Interviewer: The target is a VRR-NUC domain protein from an unclassified Caudoviricetes virus, with this sequence: MKLDKDRKYKVYGDLSKRGKCISEDAVHIGFVAWVRHHHYNEASLLLHPKNEGKRTHQQVAMDKKMGSITKGASDIIIPGNPAFVCELKRDDHTKSHWQPNQEEYLNIAADKGCFSCVAFGLDAAKEAFMDWINTTN

The starting design is a 90-residue minibinder: SNLTPAEEKARRRSYLIRLAPILTLIAYDHLGGEDSEEILSTLRKINDAAFDADLEEFKKQAHKLIRLLDPEHAAKAQAAYDQVMGEYAQ

Structure prediction before any mutation:
């Protein structure tokens, strides 16, 4: 996965890792479970702006009218001062891709003062979260 | 018991949210980097039941997960389940 050299977001993970690794969905499940156990209050504020289940054509049209879907919105958003904004990717970055506007969203979030990052793998996501927690102490 | 219903729910949640990530990591070790919609769906239900302090749903989905794992990982998951649920019952 190619990262913009002028990026404003932080990068977590080992970009030299290669091989079989858990999916982005599995990284997401494991990360949320870990935050729920170790940091219950932050977990209570955690937002995942992803579609859950199937939607009809009418439901998709209504969601867009309501502004319920922001293009490129990050996988994890936790309100705070600063807010935590994190895109979750696989351990092997060559098996992951930017979806439309994801990198732009992270740059805009960083410009607005968020703790904005991409994390390659579950351990990287935990590290990013802990750096965020320690910054707000 | 000295616990109110809200305090009992919070105590129940604390044990379940401790157990859920342990089961999740055992399942990922079983998968070895492969993907499984059925295992991931079951893990979502486990983790949500834990967060909601829903003991009966948690038990149902945890036992389903154990049936989906190979014998080595099923034994590890069962041992972790028994340990944490035994502590909760005390």
């Amino acid at each position: 996965m190619k990262l913009d050299k002028d990026r404003k977001y932080k990068v977590y993970g080992d970009l030299s890792k290669r091989g079989k690794c858990i999916s982005e969905d599995a990284v997401h499940i494991g990360f949320v479970a870990w935050v729920r156990h170790h940091h219950y209050n932050e977990a209570s504020l955690l937002l995942h702006p992803k579609n859950e289940g199937k939607r009809t054509h009418q439901q998709v049209a209504m969601d867009k009218k309501m502004g319920s879907i922001t293009k490129g919105a990050s996988d994890i958003i936790i309100p705070g001062n600063p807010a935590f904004v994190c895109e979750l990717k696989r351990d092997d970055h060559t098996k992951s891709h930017w979806q439309p506007n994801q990198e732009e969203y992270l740059n805009i979030a960083a410009d607005k003062g968020c703790f904005s990052c991409v994390a390659f793998g579950l351990d990287a996501a935990k590290e990013a979260f802990m750096d965020w927690i320690n910054t707000t102490n | 018991s000295n616990l109110t219903p809200a305090e009992e729910k919070a105590r129940r949640r604390s044990y379940l949210i401790r157990l859920a990530p342990i089961l999740t990591l055992i399942a990922y070790d079983h998968l070895g980097g492969e993907d499984s919609e059925e295992i991931l769906s079951t893990l979502r239900k486990i983790n949500d039941a834990a967060f909601d302090a829903d003991l009966e749903e948690f038990k149902k989905q945890a036992h389903k997960l154990i049936r989906l794992l190979d014998p080595e990982h099923a034994a590890k998951a069962q041992a972790a389940y028994d340990q944490v649920m035994g502590e909760y019952a005390q």

Where does it sit?

Designer: Its first two helices lie against a largely helical patch that includes the target's A26, I29, R36, H37 and Y40. The loop between them reaches toward the target's K20. All structures and binding changes here are computed, not observed.

Interviewer: Binder I17, in helix 1, rests against the target's H37. Any binding penalty from I17R?

Designer: Yes, a large predicted penalty. The binder has no reliable placement, so there are no new contacts to read. A long, positive side chain may be unwelcome near the target's R36.

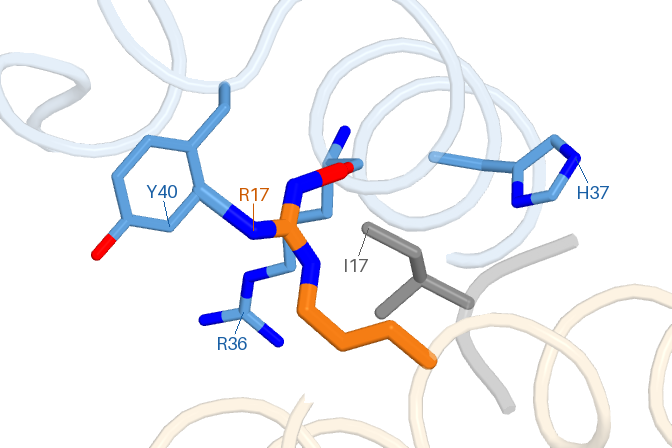
I17R near the target's R36, H37 and Y40, with the old side chain gray, the new one orange and target residues blue. Only one of the repeated predictions is pictured each time, with dashes for its possible hydrogen bonds; the discussion ignores those that don't recur across predictions.

Interviewer: Binder L40, in helix 2, packs against the target's A26 and I29. What's the effect of L40Y on binding?

Designer: Negative, and strongly so in the prediction. Tyrosine keeps those partners and reaches the target's D25 and S23, hydrogen-bonding to the latter. Binder D35 also bonds to S23, but binder E37 comes close to the like-charged D25. The ring may be too bulky here.

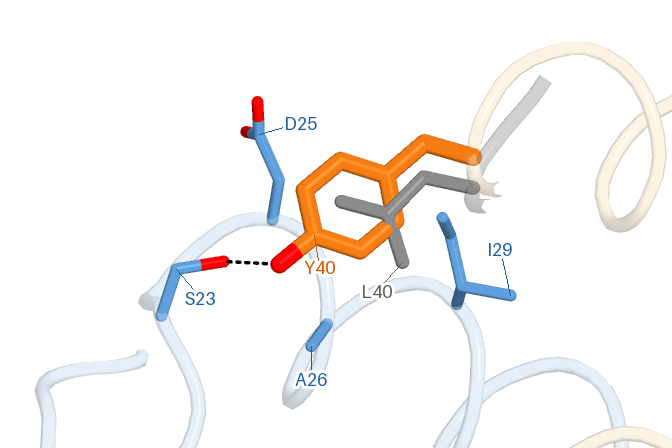
L40Y with the target's S23, D25, A26 and I29.

Interviewer: In the binder's loop, G33 grazes the target's K20, C21, I22 and R90, while E34 forms a salt bridge with K20. Does G33F with E34Q strengthen binding?

Designer: No, predicted binding gets much weaker. Phenylalanine lies against the target's K20 and C21, and binder D35 bonds to S23. However, the salt bridge goes, and binder Y28 leaves the target's I22. This mutant alone can't separate the two mutations.

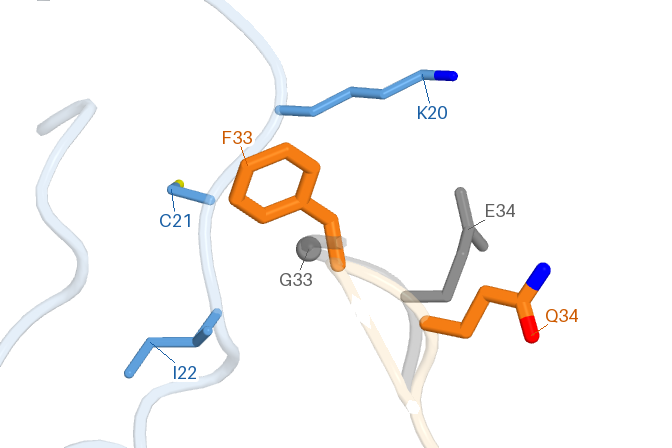
G33F and E34Q with the target's K20, C21 and I22.

Interviewer: Any penalty from G33K, replacing that same lightly touching glycine?

Designer: Yes, a large one is predicted, with no dependable binding arrangement. The loop may need glycine's small size or backbone freedom, which would fit the phenylalanine mutant too.

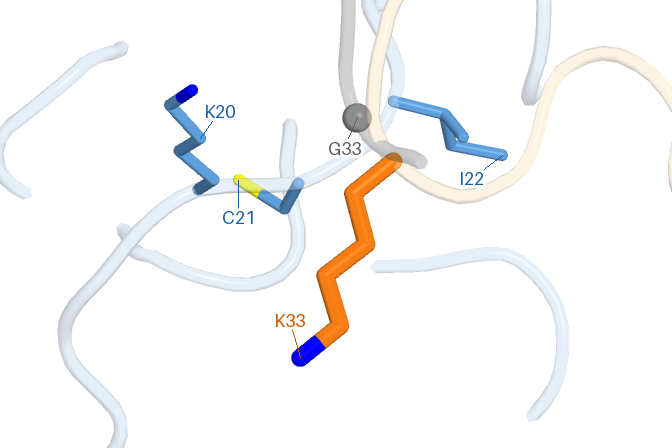
G33K near the target's K20, C21 and I22.

Interviewer: Binder Y28, in helix 1, packs against the target's I22 and A26 and hydrogen-bonds to the backbone of A26 and G30. What's the effect of Y28R together with L40Y, at the leucine touching the target's A26 and I29?

Designer: Strongly negative, as modelled, and the binder's position becomes uncertain. A charge probably suits this nonpolar patch poorly, but L40Y is already costly alone, so the arginine's share is unknown.

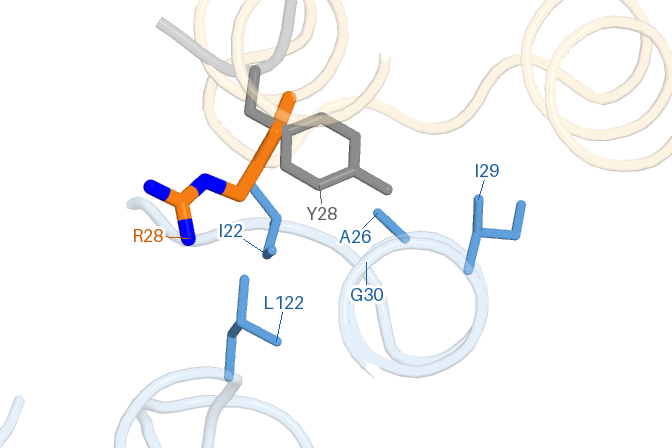
Y28R near the target's I22, A26, I29, G30 and L122.

Interviewer: Does L40F, at that same leucine against the target's A26 and I29, strengthen binding?

Designer: No, computed binding gets far weaker. The ring keeps both partners and adds the target's D25, while binder G32 and D35 gain hydrogen bonds to the target's K20 and S23. Both aromatics fare badly, which points to ring size or shape more than tyrosine's hydroxyl.

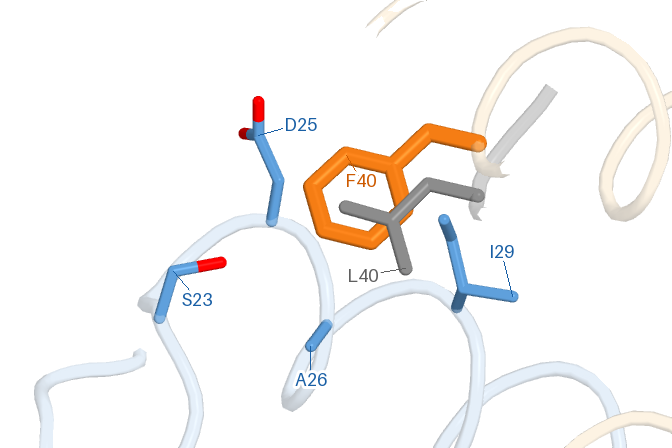
L40F with the target's S23, D25, A26 and I29.

Interviewer: Back to binder Y28, with its packing and its hydrogen bonds to the target's backbone. Any penalty from Y28L?

Designer: None; it's a predicted bonus, and this mutant becomes the baseline. Leucine gives up the hydrogen bonds but still meets the target's I22 and A26, so a compact nonpolar group seems to fit better. Binder D35 bonds to the target's S23, though it does that in weaker mutants too.

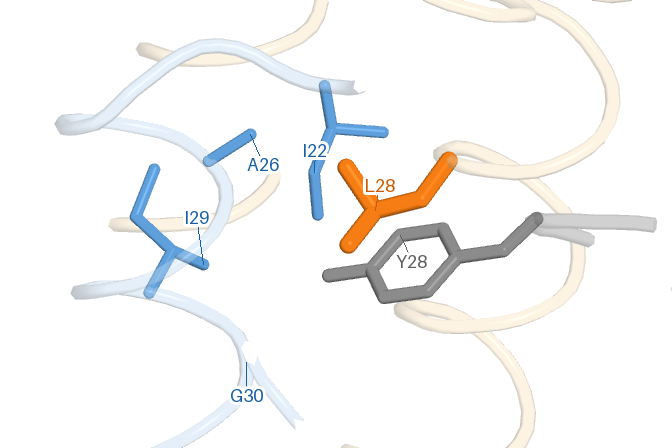
Y28L with the target's I22, A26, I29 and G30.

Interviewer: Binder D35, in the loop, now has that bond to S23, while E37, in helix 2, has no lasting contact. What's the effect of D35R with E37D?

Designer: Negative, by prediction. Arginine trades the bond for a salt bridge with the target's D25, and D37 stays out of contact. An exposed salt bridge may not repay the change to the loop, but either mutation could be responsible.

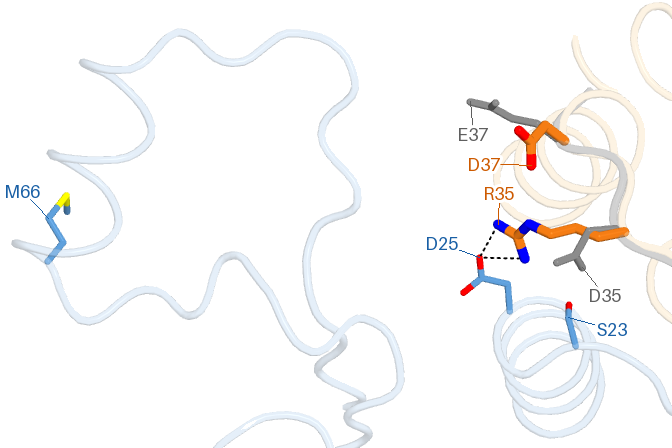
D35R and E37D with the target's S23, D25 and M66.

Interviewer: Binder R44, in helix 2, leans on the target's I29. Does R44M strengthen binding?

Designer: No, it is expected to get much weaker. Methionine still packs against I29, so the contacts don't explain the loss.

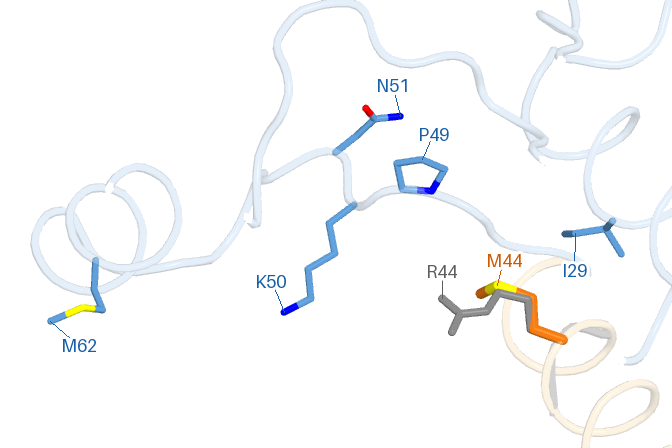
R44M with the target's I29, P49, K50, N51 and M62.

Interviewer: Binder R13, in helix 1, lies against the target's Y40. Any penalty from R13I?

Designer: Yes, a predicted penalty. Isoleucine touches Y40 too, leaving the cause unclear. Arginine's long, flat-ended side chain may suit an aromatic ring better.

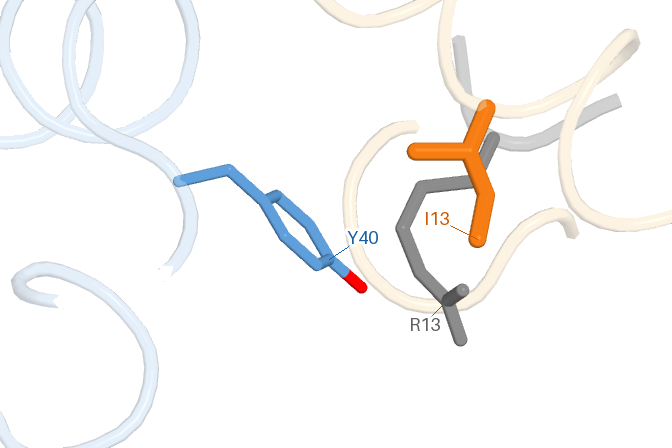
R13I with the target's Y40.

Interviewer: The backbone of binder G32, in the loop, hydrogen-bonds to the target's K20. Binder F51, in helix 2, packs against the target's R36, Y40 and A43. What's the effect of G32A with F51M?

Designer: Negative in the model. Alanine only brushes K20, and methionine keeps R36 and Y40 but loses A43. Either the lost bond or the reduced packing could account for it.

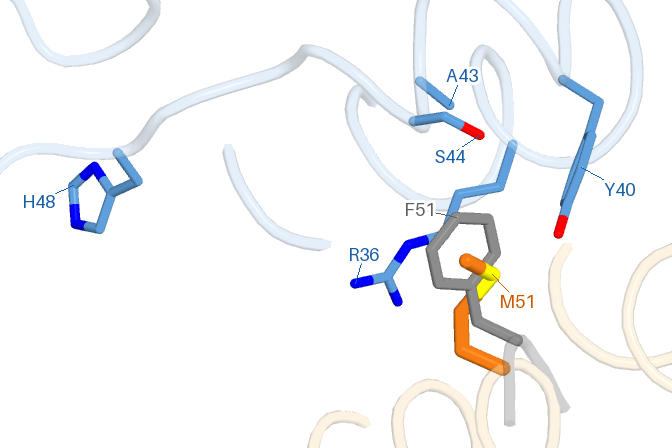
F51M with the target's R36, Y40, A43, S44 and H48.

Interviewer: Binder N47, in helix 2, hydrogen-bonds through its backbone to the target's R36. Does N47S strengthen binding?

Designer: Yes, it strengthens predicted binding and joins Y28L in the baseline. The backbone bond stays, and serine's side chain also bonds to R36. Its short reach probably puts the hydroxyl where the arginine can use it.

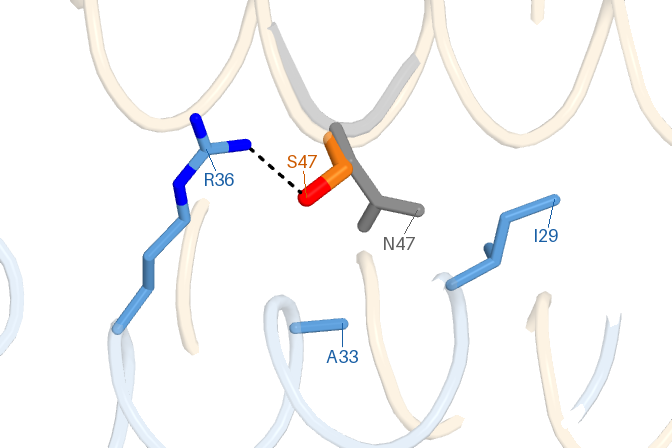
N47S with the target's I29, A33 and R36.

Interviewer: Binder E56, in helix 3, has no regular contact with the target. Any penalty from E56A?

Designer: None predicted, and no bonus either, so the baseline stands. Alanine is also out of contact, which likely explains the indifference.

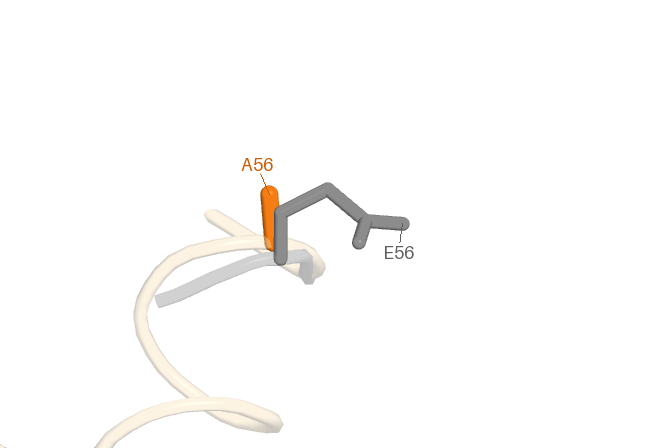
E56A, with no target residue close enough to be drawn.

Interviewer: Binder D48, in helix 2, forms a salt bridge with the target's R36. What's the effect of D48Y?

Designer: Negative, by a wide computed margin. Tyrosine only skims the target's E52, and the binder shifts. Its I22 and T24 find new contacts, but its R13, I17 and R18 come off the target's Y40 and H37. The salt bridge probably helps hold the whole binder in register.

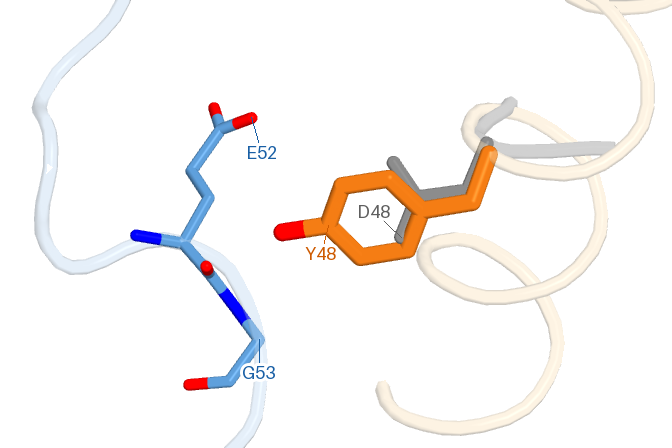
D48Y near the target's E52 and G53, with the old binder laid onto the new pose.

Interviewer: In the binder's loop, E34 packs and pairs with the target's K20, and D35 bonds to its S23. Does E34Q with D35N strengthen binding?

Designer: No, predicted binding stays about the same, and the baseline is unchanged. Glutamine lets go of K20, and asparagine hardly meets S23. These contacts seem dispensable, which casts suspicion on G33F in the earlier pairing with E34Q.

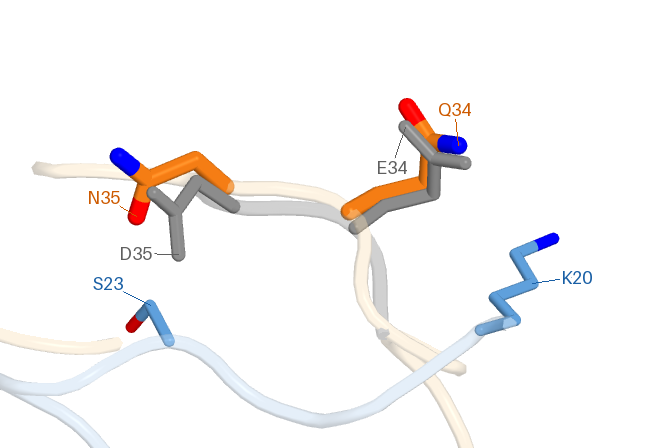
D35N and E34Q with the target's K20 and S23.

Interviewer: In the baseline's helix 1, I17 touches the target's R36 and H37, and P21 touches its A33 and H37. Any penalty from I17L with P21E?

Designer: None; the model gives a bonus, and both enter the baseline. Leucine keeps the same partners. Glutamate packs against the target's W34 and H37 and hydrogen-bonds to H38. Binder T24 settles onto the target's I29 and A33, although binder D35 nears the like-charged D25. The new bond may help, as may removing a proline from a helix, but neither mutation is tested alone.

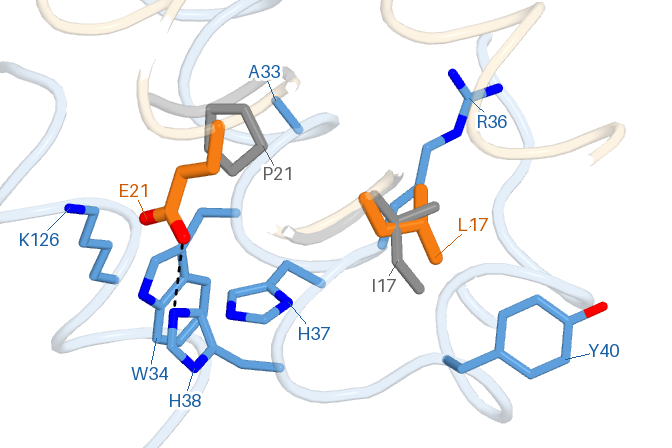
P21E and I17L with the target's A33, W34, R36, H37, H38, Y40 and K126.

Interviewer: Binder L17 now sits against the target's R36 and H37. What's the effect of L17N?

Designer: Neutral, as predicted, so leucine stays. Asparagine keeps the packing and adds a hydrogen bond to the backbone of R36. The position seems to accept uncharged, medium-sized side chains, polar or not.

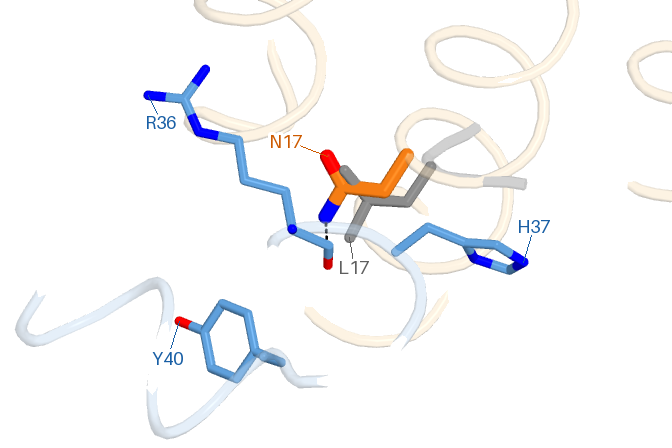
L17N with the target's R36, H37 and Y40.

Interviewer: Which design comes out best overall?

Designer: The one carrying I17L, P21E, Y28L and N47S. It is predicted to bind far better than the start, with a confidently modelled interface. Its sequence is: SNLTPAEEKARRRSYLLRLAEILTLIALDHLGGEDSEEILSTLRKISDAAFDADLEEFKKQAHKLIRLLDPEHAAKAQAAYDQVMGEYAQ

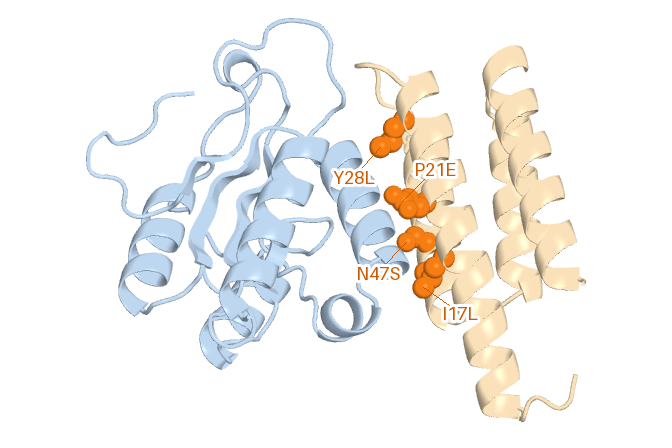
The final complex, with the target pale blue, the binder pale orange and side chains that differ from the start as orange spheres.

Interviewer: So what does this target want from a binder?

Designer: Around the target's R36, the predictions favor serine at binder position 47, aspartate at 48 and, less certainly, phenylalanine at 51. On the target's A26 and I29, they favor leucines at binder 28 and 40, with T24, L43 and R44 packing alongside. Along the target's H37, H38 and Y40, they favor arginine at binder 13, a medium-sized uncharged residue at 17, and glutamate at 21, which is tested only alongside I17L.

The loop's acids at binder 34 and 35 look optional, but its glycines are safer kept, especially G33. The predictions argue against rings at binder 40 or 48, arginine at 17, and nonpolar replacements for R13 or R44. Extra contacts alone are a poor guide, since several mutants gain them while their predicted binding falls.